# Side-chain chemistry at a nanobody interface with a *Salinivibrio* UPF0033 protein

A surface that mixes hydrocarbon with charge poses two problems for a binder: it must cover the nonpolar groups closely, and it must offer polar partners to the charges it shields from water. The site considered here, on a UPF0033 domain-containing protein from *Salinivibrio*, is such a surface. It is largely helical, with proline, methionine and leucine lying near both acidic and basic side chains.

Target sequence: MECQTLDLRAHVCPMALLLAKRAAASLRAGEQLVILLGDQGAKNDIPTYFTREGFTIAWLDTPASRLHVTKQ

Starting nanobody: QVQLVEYGGGSVQAGGYLRLSCVASGSTSSILYTGWYRQAPGKERELVASISSYGRTYYADSVKGRFTISRDNAKNTVYLQMNSLKPEDTAVYYCAALSRYSADGLYWGQGTQVTVSS

Here is the predicted structure of the unmutated complex.
């Protein structure tokens, strides 16, 4: 299964979160998305949103900039 | 769904101040973010400031130190305090909200005109 990448480094919330939600809406169970984040607010809020919605998340790097999201 | 109505626009002299209000109704508990955007004639709509449901704020560089966004949860109202206004701040100001339940787009108010004369 190929992993899609969404580059949101130039975006802040609310637009960053809207775009992340939109991309995740197309995922089927088991599919994955990597989200590139730059804004500190987005780095706090986007993982929080996906956790609440039941996705599995992990940061792929240190310091955190690449968020891995998996649809259960 | 969420309905947004802006209040507080008007005309002021440069150096003056205005406070905009954005009153939300409907499914207001679903709001994750509220933001203020502005659009000047011939320009694209730009984000001015935003506030998350937990109080995290963002400001565009062009307004930092002059504008303050705040929220009154009891009134479902988000404010934009605009100080030290400049002619360059002249625009239609729009309130926008991101709902937990929508992936289609932001909810938008109708806009309120702010005019700053020198």
């Amino acid at each position: 299964m190929e992993c899609q990448t969404l580059d949101l480094r130039a975006h802040v919330c609310p637009m960053a979160l809207l775009l992340a939600k939109r991309a995740a809406a197309s995922l089927r169970a088991g599919e994955q998305l990597v989200i590139l984040l730059g804004d500190q607010g987005a780095k706090n809020d986007i993982p929080t949103y996906f956790t609440r919605e039941g996705f599995t998340i992990a940061w792929l790097d240190t310091p955190a900039s690449r968020l891995h999201v998996t649809k259960q | 769904q969420v309905q947004l109505v802006e209040y507080g626009g008007g005309s002021v002299q440069a150096g003056g101040y205005l406070r905009l209000s954005c009153v939300a109704s409907g499914s207001t508990s679903s709001i994750l973010y509220t933001g203020w955007y502005r659009q000047a004639p011939g320009k694209e709509r730009e984000l001015v400031a935003s506030i998350s449901s937990y109080g995290r704020t963002y400001y565009a560089d062009s307004v930092k130190g002059r504008f303050t966004i705040s929220r009154d949860n009891a009134k479902n109202t988000v404010y934009l305090q605009m100080n030290s206004l400049k002619p360059e701040d002249t625009a239609v100001y729009y309130c926008a909200a991101l709902s937990r339940y929508s992936a289609d787009g932001l909810y938008w108010g109708q806009g309120t005109q702010v005019t700053v004369s020198s």

Nothing here has been assayed; all structures and effects on binding are model predictions. Residues are numbered sequentially along each chain, without an antibody numbering scheme. Each variant is compared with the parent sequence, meaning the best design up to that point.

In the starting complex, the binder's CDR1 places L32 against target Y49, and Y33 against target C13, P14, L17 and D45, with a hydrogen bond to the aspartate. CDR2 reaches target D45 through R56, while CDR3 runs along the helical stretch from P14 to R22.

## The loops around the helical face

The first variant combines Y58->D in CDR2 with G105->D in CDR3, and is predicted to bind neither more nor less strongly than the parent sequence. Binder Y58 rests against target V12, whereas the aspartate finds no lasting partner. Binder D105 only grazes target M15, L18 and R22, much as glycine grazes the latter two. Elsewhere, binder L106 gains contact with target M15, but binder S50 loses its hydrogen bond to the target's C13 backbone and binder R56 leaves target N44. Gains and losses may cancel, and neither replacement is kept.

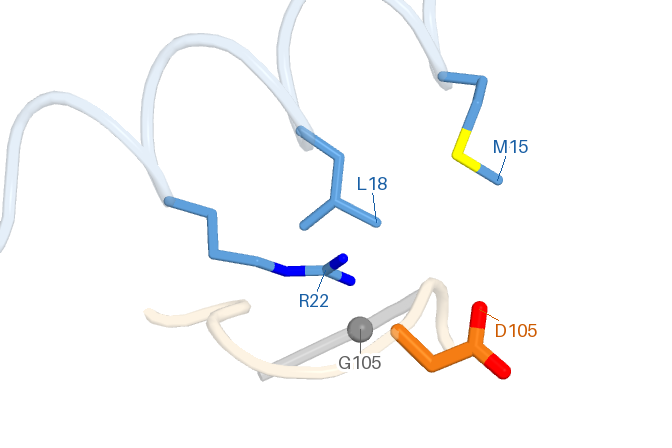
G105->D beside target M15, L18 and R22, with the old side chain in gray, the new one in orange and target residues in blue. Throughout, dashed lines are the polar contacts of just the one model drawn; the text follows the consensus of the predictions, so the two can differ.

For L32->S in CDR1 with R100->L in CDR3, the prediction is, in a word, worse. Serine gives up the leucine's contact with target Y49. Binder L100 lies against target L17 and Y49, but lacks the arginine's salt bridge to target E53 and its backbone hydrogen bond to target K21. The binder's A103 and D104 also lose their backbone bonds to target R22. Removing a positive charge near target R52 apparently does not compensate, nor do new contacts from binder Y54 to target D45 and from binder Y101 to target Y49 and R52. The parent sequence stands.

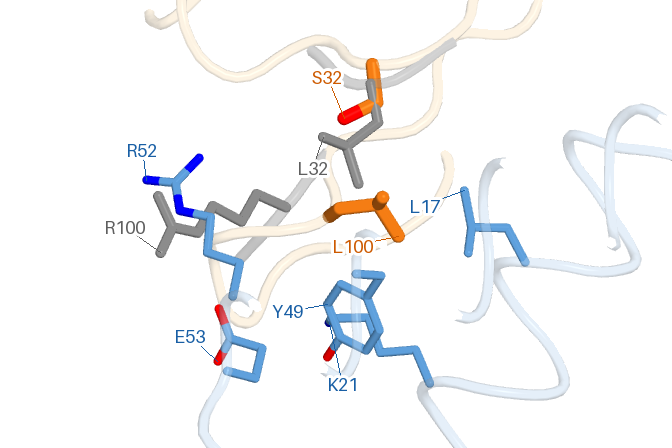
R100->L and L32->S with target L17, K21, Y49, R52 and E53.

Following T34->N in CDR1 and Y58->W in CDR2, the target is expected to be bound better than by the parent sequence. Binder position 34 has no persistent target contact as either residue. Tryptophan meets target V12 just as tyrosine does, and its broader ring may cover this nonpolar loop residue more fully, although the two replacements cannot be credited separately. Both enter the parent sequence.

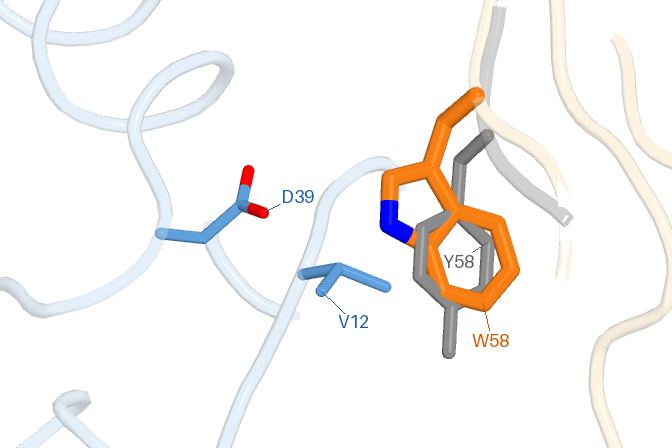
Y58->W near target V12 and D39.

## CDR2 and the target's T48 and R52

Under Y54->K in CDR2 and D104->E in CDR3, the modelled interface becomes far weaker. In the parent sequence, binder Y54 lies against target T48 and R52 and hydrogen-bonds to the arginine, while binder D104 makes a backbone hydrogen bond to target R22. The variant yields no reliable binding geometry, so its contacts cannot be read. Lysine would remove the ring and bring a positive charge toward target R52, a plausible but unproven cost. The pair is discarded.

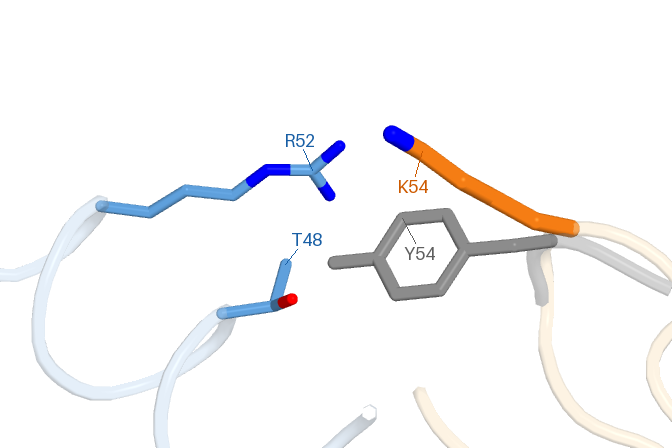
Y54->K beside target T48 and R52, with the variant laid onto the earlier design's pose.

The next variant, Y54->E with L106->V in CDR3, is built from the same parent sequence and is predicted to be much the weaker binder. Again the nanobody cannot be placed with confidence. Glutamate could in principle pair with target R52, so charge repulsion cannot be a general explanation at binder position 54; loss of the tyrosine ring fits both variants. Valine, meanwhile, shortens the leucine that spans target P14, M15 and L18. Neither replacement is retained.

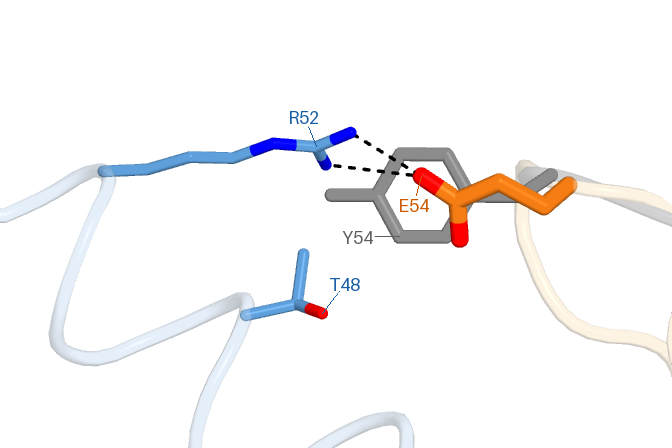
Y54->E beside target T48 and R52.

Y54->L with R56->E, both in CDR2, comes out far worse in the prediction. No dependable pose emerges. Binder R56 ordinarily touches target N44 and forms a salt bridge with D45, so glutamate would set one carboxylate against another. Leucine keeps position 54 hydrophobic, but offers target R52 neither an aromatic face nor a hydroxyl. Either could be responsible, and the parent sequence is unchanged.

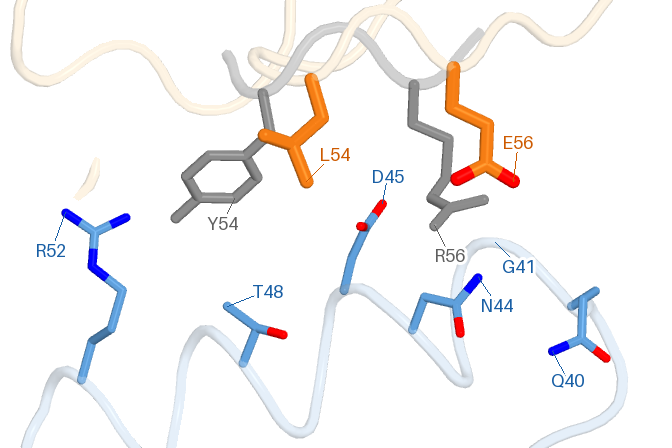
R56->E and Y54->L with target Q40, G41, N44, D45, T48 and R52.

## CDR3 along the target helix

Following the single replacement L98->F, the target is predicted to be bound far less well. Binder L98 sits among target P14, L17, L18 and K21, and with phenylalanine there the complex has no convincing arrangement. Because nothing else changes, the effect belongs to this position. Both residues are hydrophobic, which suggests that shape matters: a rigid, flat ring may not fit where a branched leucine does. Leucine stays.

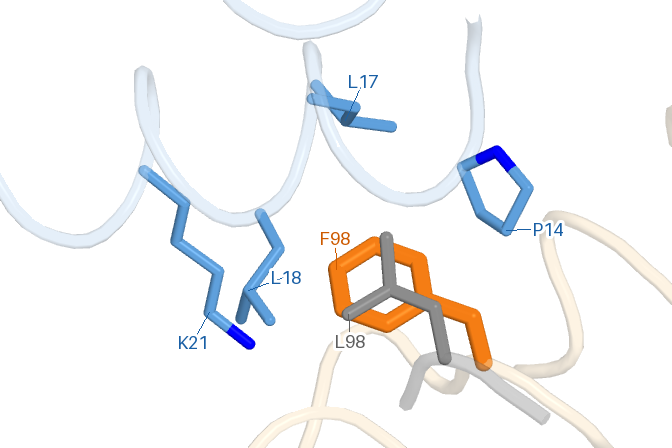
L98->F among target P14, L17, L18 and K21.

Under A103->T, also made alone, the computed interface becomes stronger. Binder A103 touches target R22 and makes a backbone hydrogen bond to it. Threonine preserves both interactions and also reaches target K21. Lysine and arginine carry their charges on long hydrocarbon stems, and a modestly larger side chain can probably rest against these without disturbing the backbone bond. T103 joins the parent sequence.

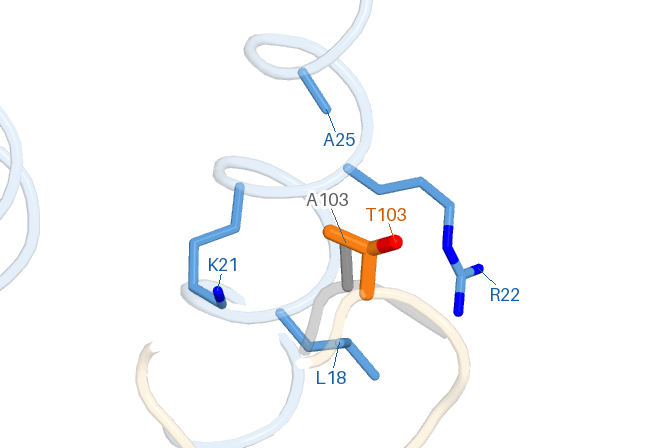
A103->T near target L18, K21, R22 and A25.

The variant with L98->M and G105->N is expected to be a much weaker binder than this new parent sequence. Methionine reaches the same target residues as leucine, and asparagine, like glycine, merely brushes target L18 and R22. Elsewhere, binder L32 loses contact with target L17, and binder T103 no longer rests against target R22. These changes hardly explain so large an effect. A need for leucine's particular shape would agree with the phenylalanine result, but N105 may contribute. Both replacements are dropped.

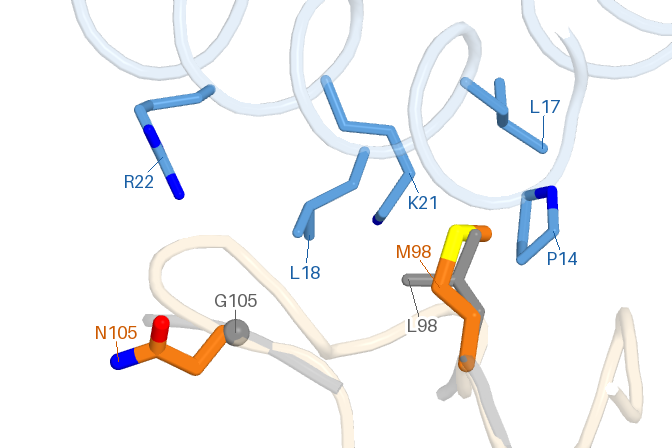
L98->M and G105->N with target P14, L17, L18, K21 and R22.

## Binder position 54 and its neighbours across the interface

For Y54->L with R56->K, the model's verdict is far worse. Binder Y54, which in the current parent sequence touches target T48, gives way to a leucine with no stable contact. Lysine maintains the salt bridge to target D45 but loses the arginine's contacts with target G41 and N44. Conserving the charge is therefore insufficient in this pairing, perhaps because both replacements leave less of the target covered. The variant is set aside.

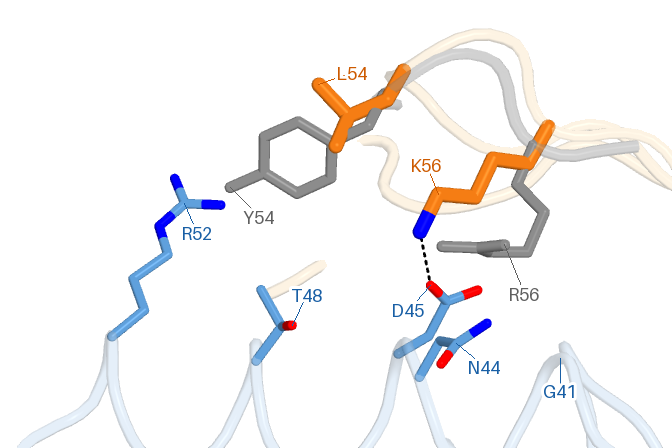
R56->K and Y54->L with target G41, N44, D45, T48 and R52.

Following Y54->H and G105->R, predicted binding falls far below that of the parent sequence. The variant has no trustworthy pose. Histidine is aromatic, but smaller and more polar than the tyrosine that meets target T48. Arginine would put a large cation where glycine skims target L18 and the positively charged R22. The two possible costs cannot be separated, and neither replacement is kept.

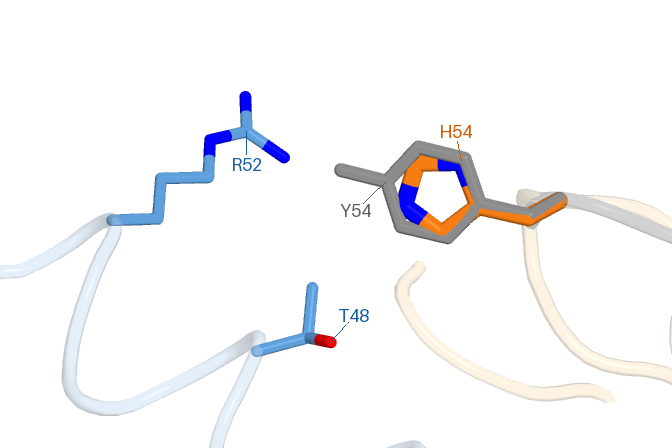
Y54->H beside target T48 and R52, with the variant superimposed on the earlier design's pose.

Under Y54->I and L106->D, the interface is likewise predicted to become far weaker. Its geometry is again unresolved. Isoleucine removes the ring from beside target T48, while aspartate would put a charge where binder L106 covers target P14 and L18, neither of which can make up for the water a carboxylate would shed. The parent sequence stands. Every replacement of binder Y54 accompanies a large predicted loss, which points to the tyrosine, though none is tested alone.

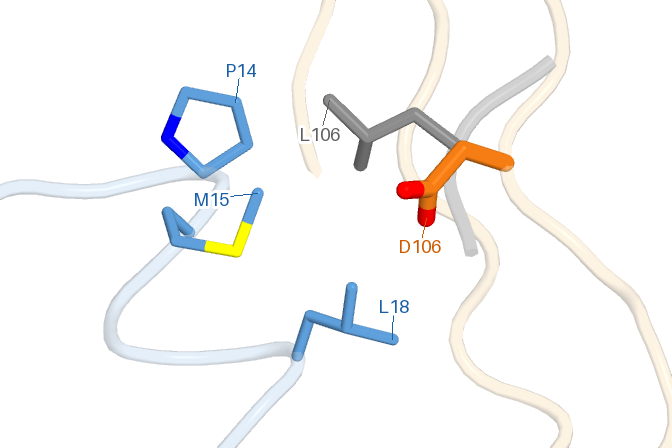
L106->D near target P14, M15 and L18, with the variant laid onto the earlier design's pose.

## Polar contacts of CDR3 and CDR2

The R100->V variant differs from the parent sequence at one position and is predicted to be the weaker binder. Valine retains the backbone hydrogen bond to target K21 but cannot form the salt bridge with target E53. Binder Y54 also slips from target T48, and binder T103 loses its close fit against target R22. The earlier leucine at position 100 lacks the same salt bridge, so that ion pair is the likely reason to prefer arginine, which is retained.

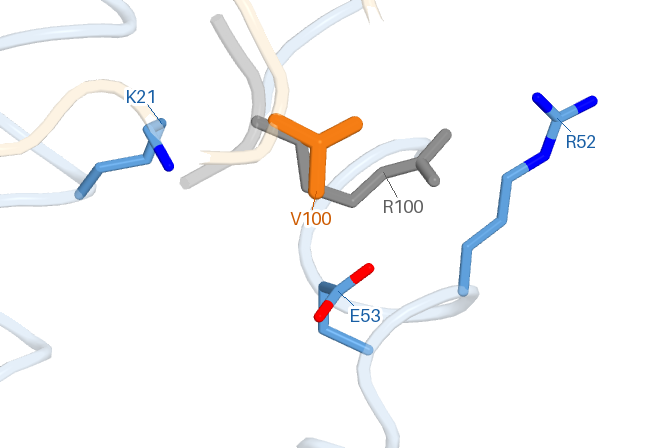
R100->V with target K21, R52 and E53.

S53->R in CDR2 with S102->T in CDR3 is, by prediction, better. Neither serine nor arginine at binder position 53 engages the target consistently, and binder T102 makes the same backbone hydrogen bond to target K21 as serine. Binder Y54 even loses its contact with target T48, so the contacts do not account for the gain. Threonine's branching might steady the loop, but this is conjecture. Both replacements pass into the parent sequence.

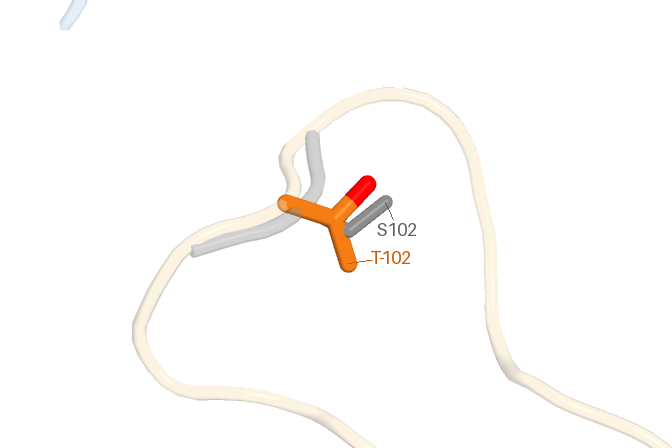
S102->T, with no target residue close enough to be drawn.

Following W58->Y and R100->V, the target is expected to be bound less well than by the updated parent sequence. The restored tyrosine still meets target V12. Valine again keeps the backbone bond to target K21 and forfeits the salt bridge to target E53. Since R100->V alone is already predicted to be unfavorable, this variant says little about tryptophan versus tyrosine, and it is not carried forward.

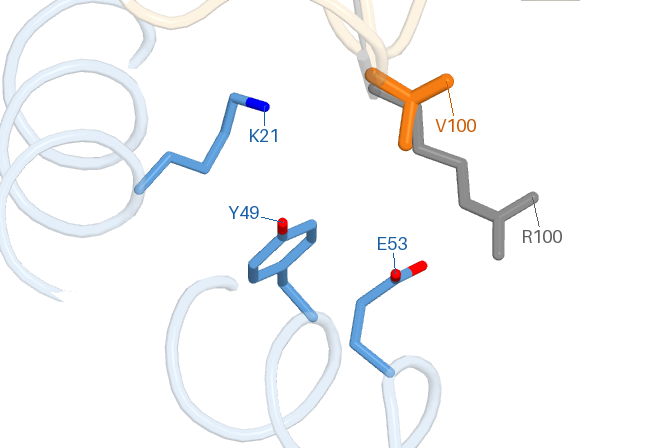
R100->V with target K21, Y49 and E53.

Under R56->H and L106->M, the modelled interface becomes weaker. Histidine, shorter than arginine and mostly uncharged, touches target G41 but loses N44 and the salt bridge to D45. Methionine reaches only target P14, where leucine also covers M15 and L18. Binder Y54 regains target T48, apparently too little to offset these losses, and the parent sequence is kept.

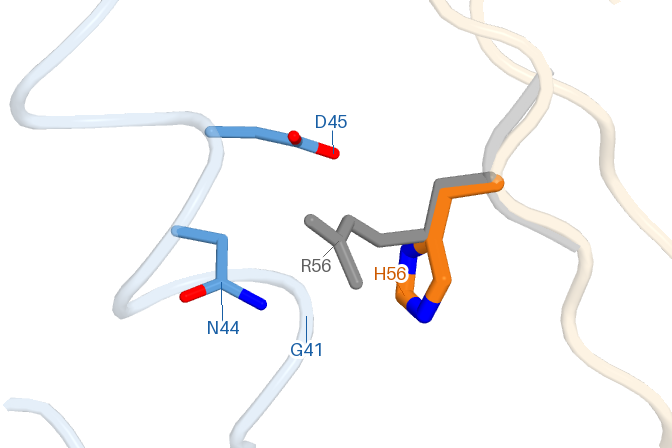
R56->H beside target G41, N44 and D45.

## The interface as a whole

The best design carries T34->N, S53->R, Y58->W, S102->T and A103->T. It is predicted to bind far better than the starting nanobody, and its interface is modelled with confidence.

Final nanobody: QVQLVEYGGGSVQAGGYLRLSCVASGSTSSILYNGWYRQAPGKERELVASISRYGRTWYADSVKGRFTISRDNAKNTVYLQMNSLKPEDTAVYYCAALSRYTTDGLYWGQGTQVTVSS

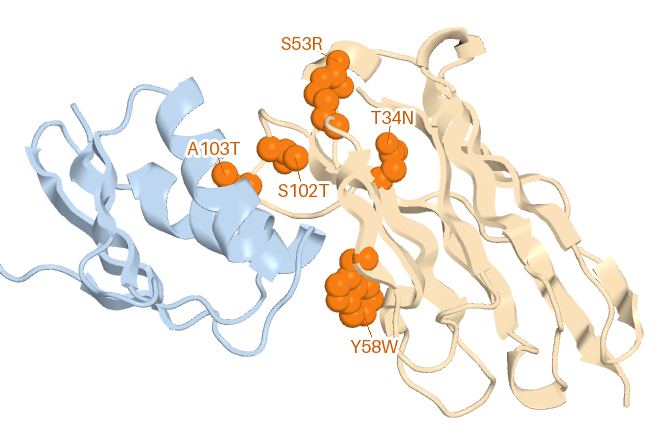
The final complex, with the target in pale blue, the binder in pale orange and side chains that differ from the start as orange spheres.

The predictions favor a closely fitted nonpolar centre. Binder L98 covers target P14, L17 and L18, and binder L106 covers P14, M15 and L18. Binder L32, Y33 and framework L47 extend this surface, with Y33 also hydrogen-bonding to target D45, while binder W58 covers target V12.

Around that centre, they favor arginine at binder positions 56 and 100, paired with target D45 and E53 respectively, and tyrosine at position 54, which in the final model lies against target R52 and hydrogen-bonds to it. CDR3 holds target K21 and R22 through backbone hydrogen bonds, and threonine at binder position 103 adds side-chain contact. N34, R53 and T102 occur in variants with better predicted binding, but their individual contributions are unknown.

The clearest replacements to avoid, each tested alone, are phenylalanine at binder position 98 and valine at position 100. Paired replacements also argue against giving up the binder's Y54 or R56, exchanging L98 for methionine, or making position 106 shorter, unbranched or charged. On this target, the model tends to prefer a specific side-chain shape even over substitutes of similar charge or hydrophobicity.